The target is an antibiotic biosynthesis monooxygenase family protein from Pseudomonadota.

Target sequence: MPVYVIASLIPKPEHAQTVETELRSLVAATRTEPGNLRYDLFRQADGSPGFDLFEVYEDAAALEAHRASPHYIAYRAKAGEWLAQPPVVKVLAALDAVQS

Starting nanobody sequence: DVQLVESGGGLVQAGGSLRLSCAASGFTLSSYFIYWGRQAPGKGREWVSDIDPGNGWAYYASSVKGRFTISRDNAKNTLYLQMNNLKPEDTALYYCVKATLISPNTVTTVWGQGTQVTVSS

This is the structural model for those sequences.
Amino acid sequence: MPVYVIASLIPKPEHAQTVETELRSLVAATRTEPGNLRYDLFRQADGSPGFDLFEVYEDAAALEAHRASPHYIAYRAKAGEWLAQPPVVKVLAALDAVQS
Amino acid sequence: DVQLVESGGGLVQAGGSLRLSCAASGFTLSSYFIYWGRQAPGKGREWVSDIDPGNGWAYYASSVKGRFTISRDNAKNTLYLQMNNLKPEDTALYYCVKATLISPNTVTTVWGQGTQVTVSS
Repeated sequence: MPVYVIASLIPKPEHAQTVETELRSLVAATRTEPGNLRYDLFRQADGSPGFDLFEVYEDAAALEAHRASPHYIAYRAKAGEWLAQPPVVKVLAALDAVQS
Repeated sequence: DVQLVESGGGLVQAGGSLRLSCAASGFTLSSYFIYWGRQAPGKGREWVSDIDPGNGWAYYASSVKGRFTISRDNAKNTLYLQMNNLKPEDTALYYCVKATLISPNTVTTVWGQGTQVTVSS
């Protein structure tokens, strides 16, 4: 059963560019995981600060493998300094989603 | 000498509670990324919960969110996992892991031996 994640990240203003750079690296590395089906990075269309991720994993074990990966742990070791508030993370099951 | 020692596991009935401890020695626990993982018999490892270094923000796997609470006692250099409303599917060896960046692309890990949690139906 695929697992969906929506994560919202609010950087401190002085770290917004750093967070974008680091998230782009995280996106590239995450897409190499065998169980990651999708990992999209967005910014607010109106220009307000913040980033969103849309993530799809083939199952719950694949999501947990992502959370234990070297690239995720490396990001998390640094991210607390850069973010203004705790990320909002929603782990979701599909009710009606386009097939991936 | 860097060590992680888990304790507090045991046999508990479904709906029960346990509090796990991960005592750290040889390093300051709040300075590093430390997480709880678990491994059920015959299954792969599963990340359960972690806490950010410094600021203490906590995160949970979807299977345990709302039931488990991670916390840190810096004076005791100990990480805790309060597990409430336990289910048979929570049966696993629970372990804590110190993850340390040693270069831009390389993380090294130190693992505890783990503490067994068994939830009977």

Nothing here rests on measurement; structures and outcomes alike are computed predictions.

## Design 1: D50W and D52E

In the presence of D50W and D52E, predicted binding appears greatly diminished relative to the starting design, which remains the incumbent, the best design so far. Both CDR2 aspartates originally form salt bridges with target R76, whereas the variant cannot be placed reliably. Tryptophan removes a charge and glutamate moves the other, so either could disrupt this pairing.

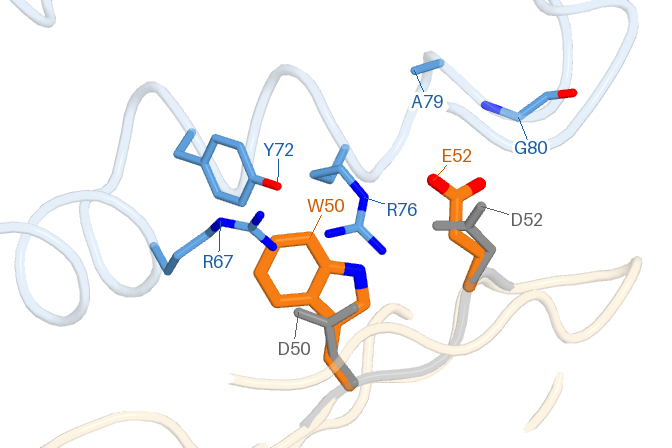
D50W and D52E are overlaid on the earlier pose near target R76 and G80, with old side chains gray, new ones orange and target residues blue. In every panel, a dashed line is a polar contact in that particular model; the text counts only contacts that most of the models share.

## Design 2: F33Y, G54K, S103G and T106G

The thing to know about F33Y, G54K, S103G and T106G is that together they strengthen the predicted interaction, giving a new incumbent. In CDR1, Y33 retains the packing on target I73 and R76 and adds A77. Positions 54 and 106, previously without stable contacts, graze target E81 and A74 respectively, while 103 still has no steady partner.

The pose also shifts, bringing binder L101 against target A77 and K78, and binder N105 against target H71. The glycines may let CDR3 settle differently, although no single change can be credited.

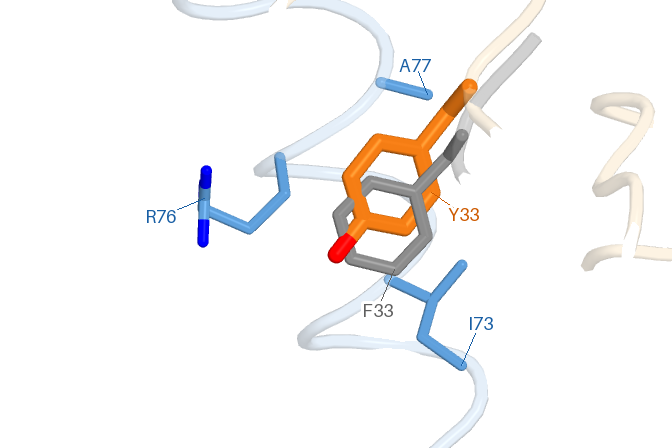
F33Y is shown with target I73, R76 and A77.

## Design 3: W57N and N105G

Adding W57N and N105G to the incumbent should make binding much weaker, and neither is kept. In CDR2, W57 lies along the target loop from L83 to P87; in CDR3, N105 hydrogen-bonds to target S25 and meets H71 through packing and a backbone hydrogen bond. The variant finds no dependable pose, plausibly because both replacements offer less surface.

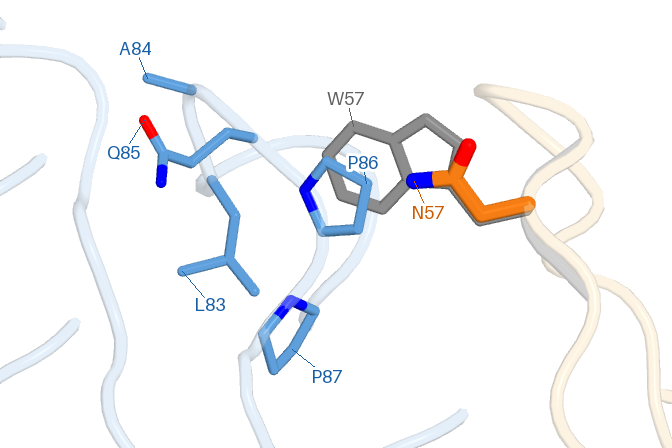
W57N is superimposed on the earlier pose beside target L83 to P87.

## Design 4: Y35F and N105H

It would seem that Y35F and N105H leave predicted affinity about where it was, so the incumbent stands. F35 packs against target I73 as tyrosine does, suggesting that the hydroxyl is dispensable. H105 trades the asparagine's hydrogen bonds and packing for glancing contacts with target E22, S25, A74 and K78, at no evident net cost.

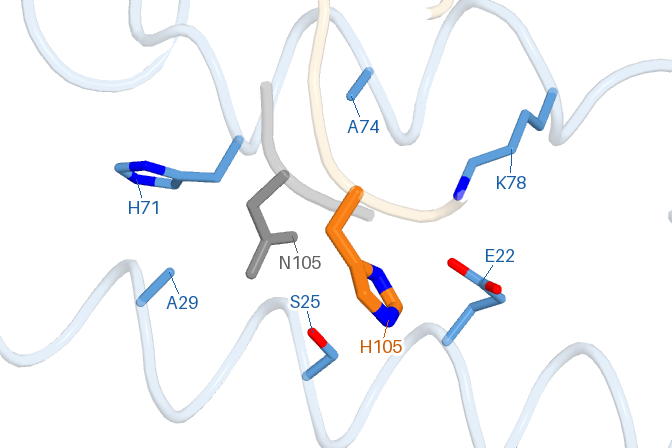
N105H appears among target E22, S25, H71, A74 and K78.

## Design 5: W57Y and N105L

Introduced into the incumbent, W57Y and N105L are a severe setback for modelled binding and are dropped. No credible arrangement replaces the contacts of W57 with the target loop and N105 with target S25 and H71. A smaller aromatic ring may cover the loop inadequately, but the leucine could also be responsible.

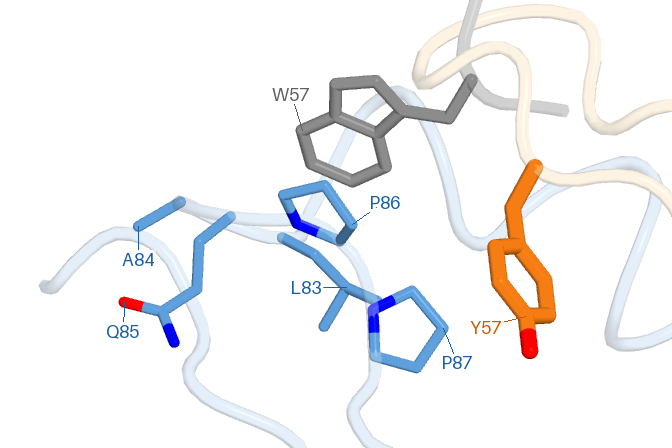
W57Y is drawn beside target L83 to P87.

## Design 6: K54R and P104S

The K54R and P104S variant, built from the incumbent, is predicted to be neither appreciably stronger nor weaker, and is set aside. R54 rests against target E81, which lysine only brushes. S104 preserves the proline's backbone hydrogen bond to target K78, an interaction that need not depend on the side chain.

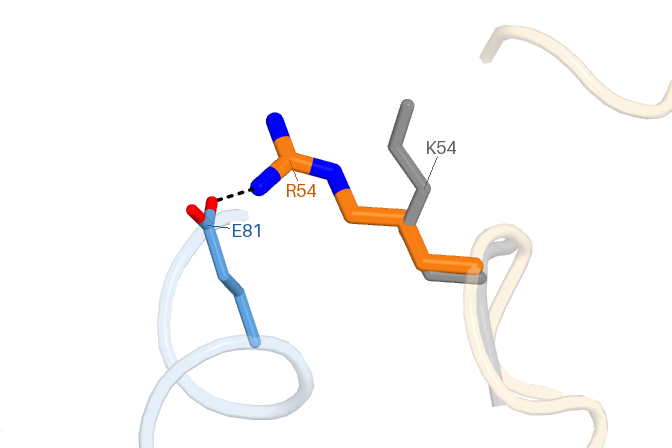
K54R is shown with target E81.

## Design 7: W57K and V107L

In the presence of W57K and V107L, computed binding appears sharply diminished, and the incumbent is retained. There, W57 covers the target loop and V107 sits against the target helix at P70, I73 and A74. The variant's placement is uncertain; lysine lacks a broad, flat packing face, and leucine may crowd the helix.

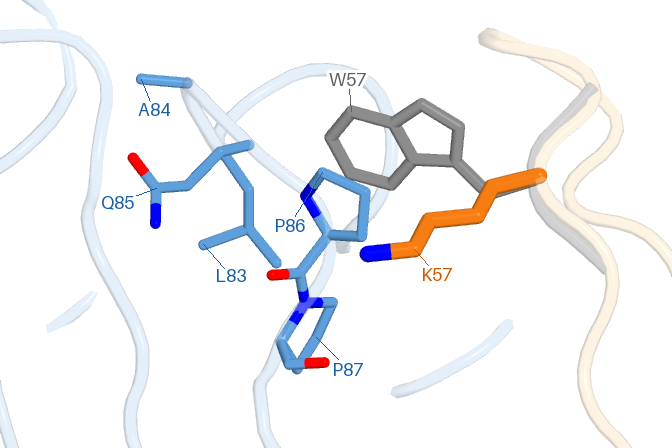
W57K is laid onto the earlier pose alongside target L83 to P87.

## Design 8: L101V and T109E

The main point about L101V and T109E is that they strengthen the modelled interaction, and both are carried forward. In CDR3, L101 contacts target A74, A77 and K78, whereas the shorter valine keeps only K78. Position 109 has no lasting contact before or after. The contacts therefore do not explain the gain.

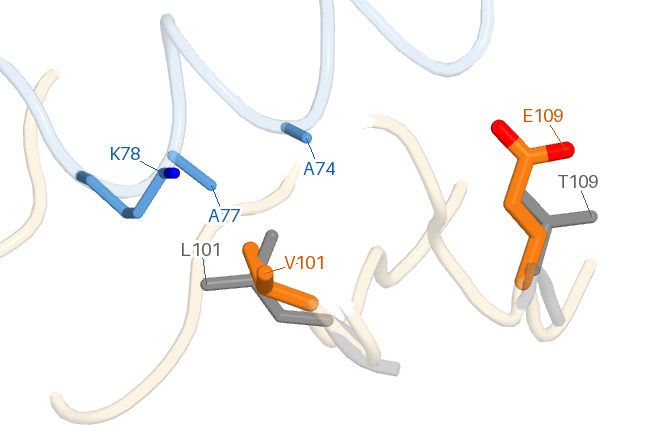
L101V and T109E are shown with target A74, A77 and K78.

## Design 9: Y33G, K54S, W57K and V101L

Adding Y33G, K54S, W57K and V101L is expected to make binding far weaker, so the incumbent stays. No pose is well supported. The changes remove aromatic packing on the target's helix and loop, along with the salt bridge K54 now makes to target E81. These losses seem likelier causes than restoring leucine beside target K78, which an earlier incumbent accommodates.

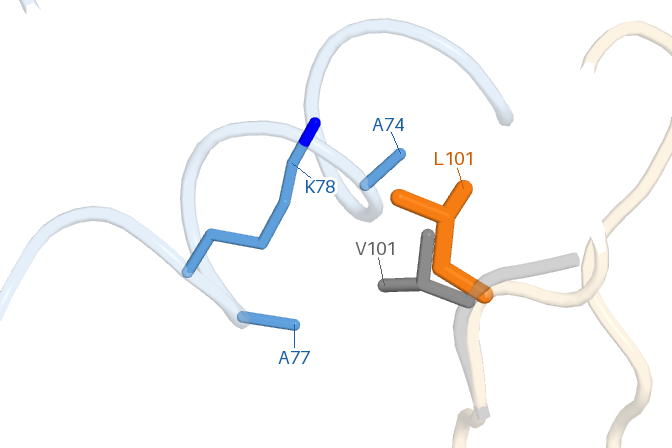
V101L is overlaid on the earlier pose near target A74, A77 and K78.

## Design 10: Y33I and G103V

It would seem that Y33I and G103V leave computed affinity far below the incumbent's, and both are discarded. Y33 lies against target I73, R76 and A77, and G103 skims A74, but the variant has no trustworthy placement. Branched isoleucine may substitute poorly for a ring, while valine may restrict the CDR3 backbone.

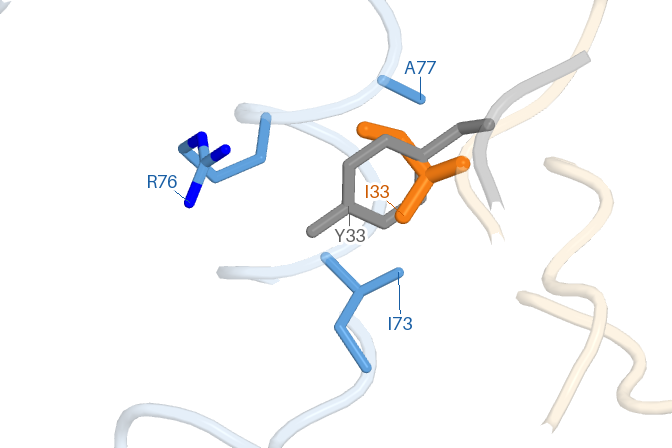
Y33I appears with target I73, R76 and A77.

## Design 11: A99V and T108S

Introduced together, A99V and T108S are an improvement for predicted binding, and this design becomes the incumbent. V99 packs against target I73, which alanine scarcely reaches, while neither residue at 108 engages the target steadily. Fuller hydrophobic contact might contribute, but its effect cannot be separated from that of T108S.

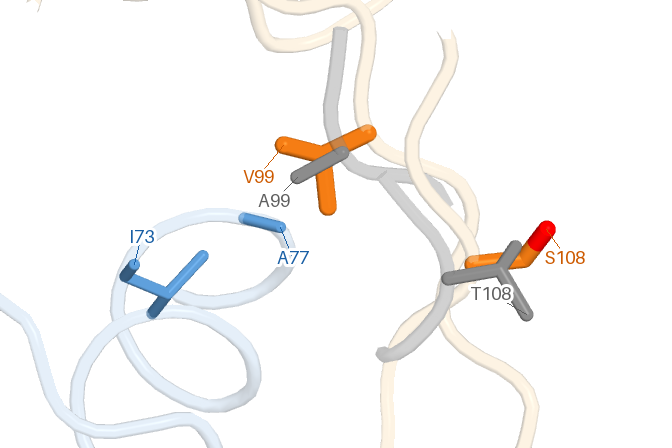
A99V and T108S are drawn with target I73 and A77.

## Design 12: D50F and V107I

The D50F and V107I variant, built from the incumbent, is predicted to be much the weaker binder and is not adopted. Its position on the target is unresolved. Phenylalanine cannot reproduce the salt bridge from D50 to target R76, and isoleucine may be too large where V107 meets target I73 and A74.

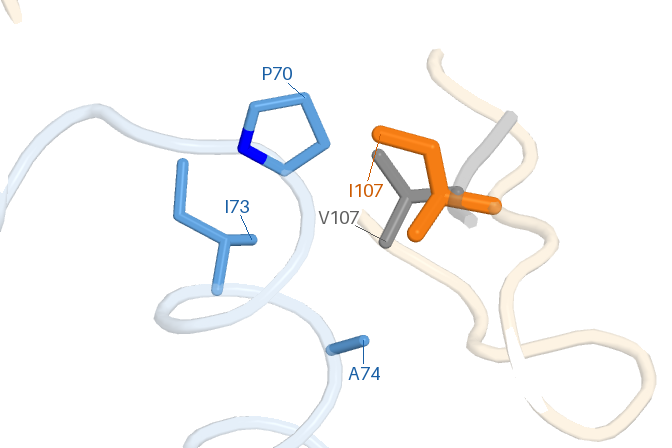
V107I is superimposed on the earlier pose beside target P70, I73 and A74.

## Design 13: V99A and G103S

With V99A and G103S present, modelled binding appears essentially unaffected, and the incumbent holds. A99 only grazes target I73, and S103 loses the glycine's faint contact with target A74. Binder N105 regains its backbone hydrogen bond with target H71; either this compensates, or the valine's packing matters little.

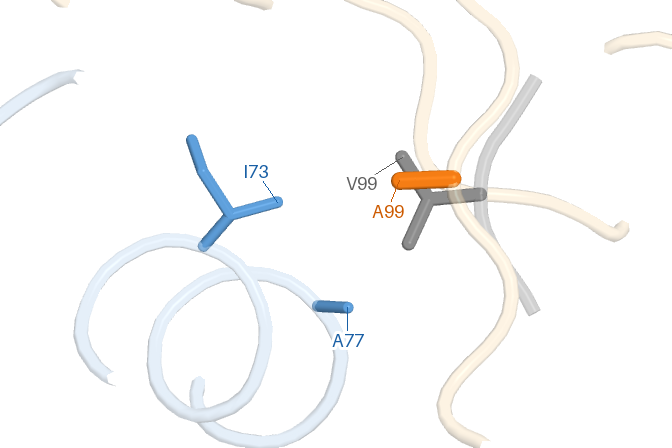
V99A is shown beside target I73 and A77.

## Design 14: N105I and V107F

The thing to note about N105I and V107F is that they greatly weaken the predicted interaction, leaving the incumbent in place. I105 still meets target H71, but F107 rests on P70 instead of I73 and A74, and binder V101 loses target A74. The ring may be too bulky for the valine's site. Hydrogen bonds gained between binder D52 and the target G80 backbone, and between the binder P104 backbone and target K78, evidently do not compensate.

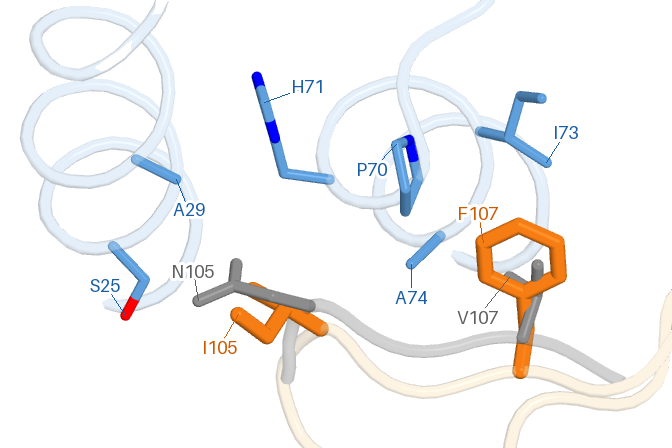
N105I and V107F appear with target P70, H71, I73 and A74.

## Design 15: V99M and V101W

Adding V99M and V101W should make binding much weaker in the model, so the incumbent keeps its valines. V99 fits against target I73, and V101 against A74 and K78, whereas the variant has no convincing pose. Larger side chains plausibly hold CDR3 away from the helix.

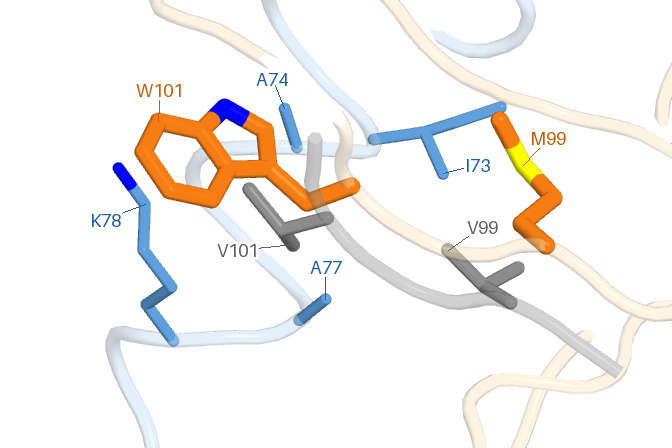
V99M and V101W are shown with target I73, A74, A77 and K78.

## Design 16: Y33K and D50E

It would seem that Y33K and D50E leave predicted affinity much lower, and the incumbent is unchanged. E50 maintains the salt bridge to target R76. K33 keeps contact with target A77 but loses the ring's packing on I73 and R76, placing a positive charge near that arginine. Repulsion is a reasonable explanation, though the longer acid may also contribute.

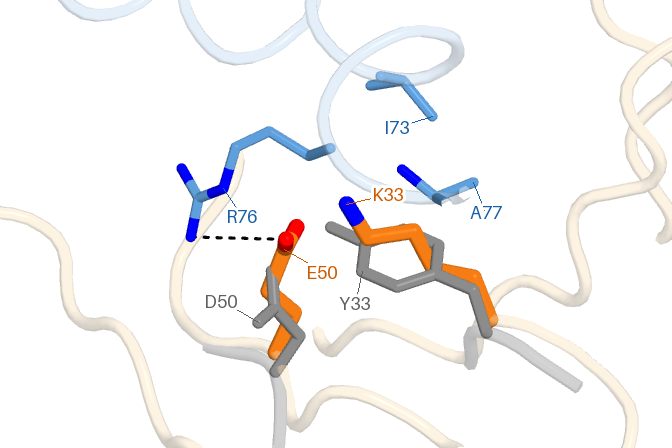
Y33K and D50E are drawn near target I73, R76 and A77.

## Design 17: Y59A and N105T

Introduced into this binder, Y59A and N105T improve computed binding and establish a new incumbent. In CDR2, Y59 packs against target R76 and P87, whereas alanine merely brushes R76. T105 contacts target H71 as asparagine does. With less packing overall, the contacts offer no clear explanation.

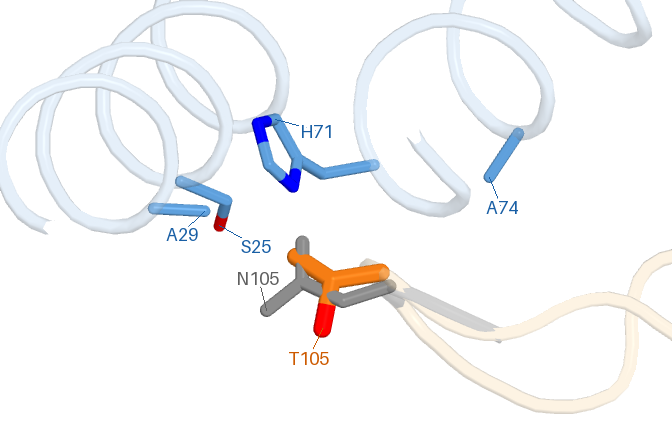
N105T is shown among target S25, A29, H71 and A74.

## Design 18: V99A and T105N

The V99A and T105N variant is predicted to bind about as strongly as the incumbent, which is retained. Alanine loosens the contact with target I73, while asparagine keeps the packing on target H71 and adds hydrogen bonds to its backbone and to S25. The effects may cancel, or both may be small.

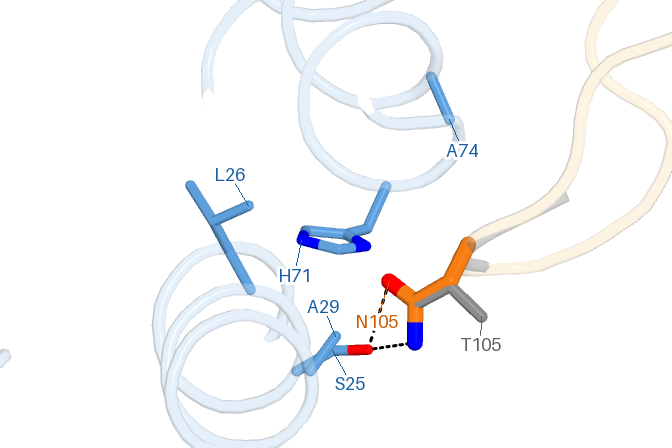
T105N appears with target S25, L26, A29, H71 and A74.

## Design 19: Y33E and T105G

In the presence of Y33E and T105G, predicted binding appears greatly diminished, and neither is kept. Y33 ordinarily packs against target R76 and A77, and T105 against H71; the variant cannot be positioned with confidence. A charge complementary to R76 apparently cannot offset the combined loss of packing.

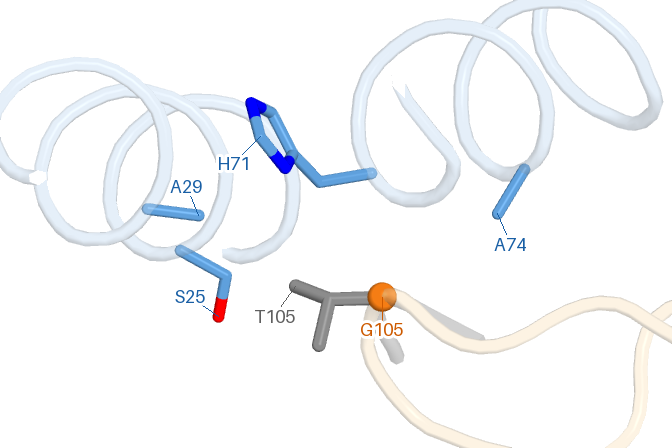
T105G is drawn beside target S25, A29, H71 and A74.

## The resulting binder

Design 17 is the best overall, with predicted binding far better than the starting design's, although its interface is modelled with only moderate confidence. It carries F33Y, G54K, Y59A, A99V, L101V, S103G, N105T, T106G, T108S and T109E.

Final sequence: DVQLVESGGGLVQAGGSLRLSCAASGFTLSSYYIYWGRQAPGKGREWVSDIDPKNGWAAYASSVKGRFTISRDNAKNTLYLQMNNLKPEDTALYYCVKVTVIGPTGVSEVWGQGTQVTVSS

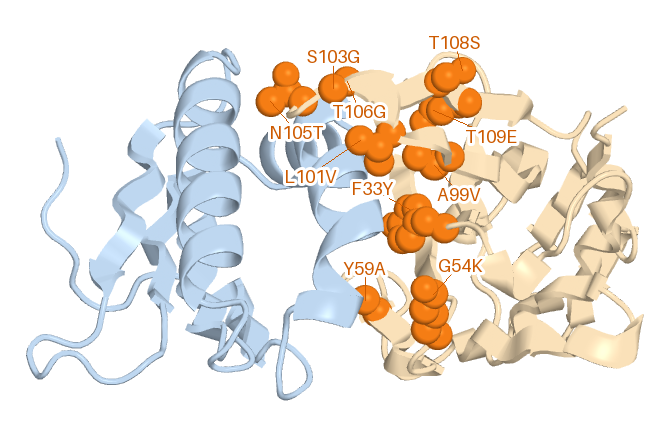
The final complex shows the target in pale blue, the binder in pale orange and side chains that differ from the start as orange spheres.

Because every design combines changes, preferences at single positions remain inferences. Around target R76, the predictions favor aspartate at binder position 50 and an aromatic ring at 33, with tryptophan at 57 covering the target loop from L83 to P86. Against the target helix from P70 to K78, they favor a ring at binder position 35 and compact hydrophobic residues in CDR3: valine or alanine at 99, and valine at 101 and 107. Threonine or asparagine suits position 105 beside target H71, and position 59 needs no ring.

The changes to avoid are those that recur in, or plausibly explain, the largest predicted losses: removing the acid at binder position 50, replacing W57, giving up the ring at 33 or placing a positive charge there, and pressing bulky CDR3 side chains against the target helix.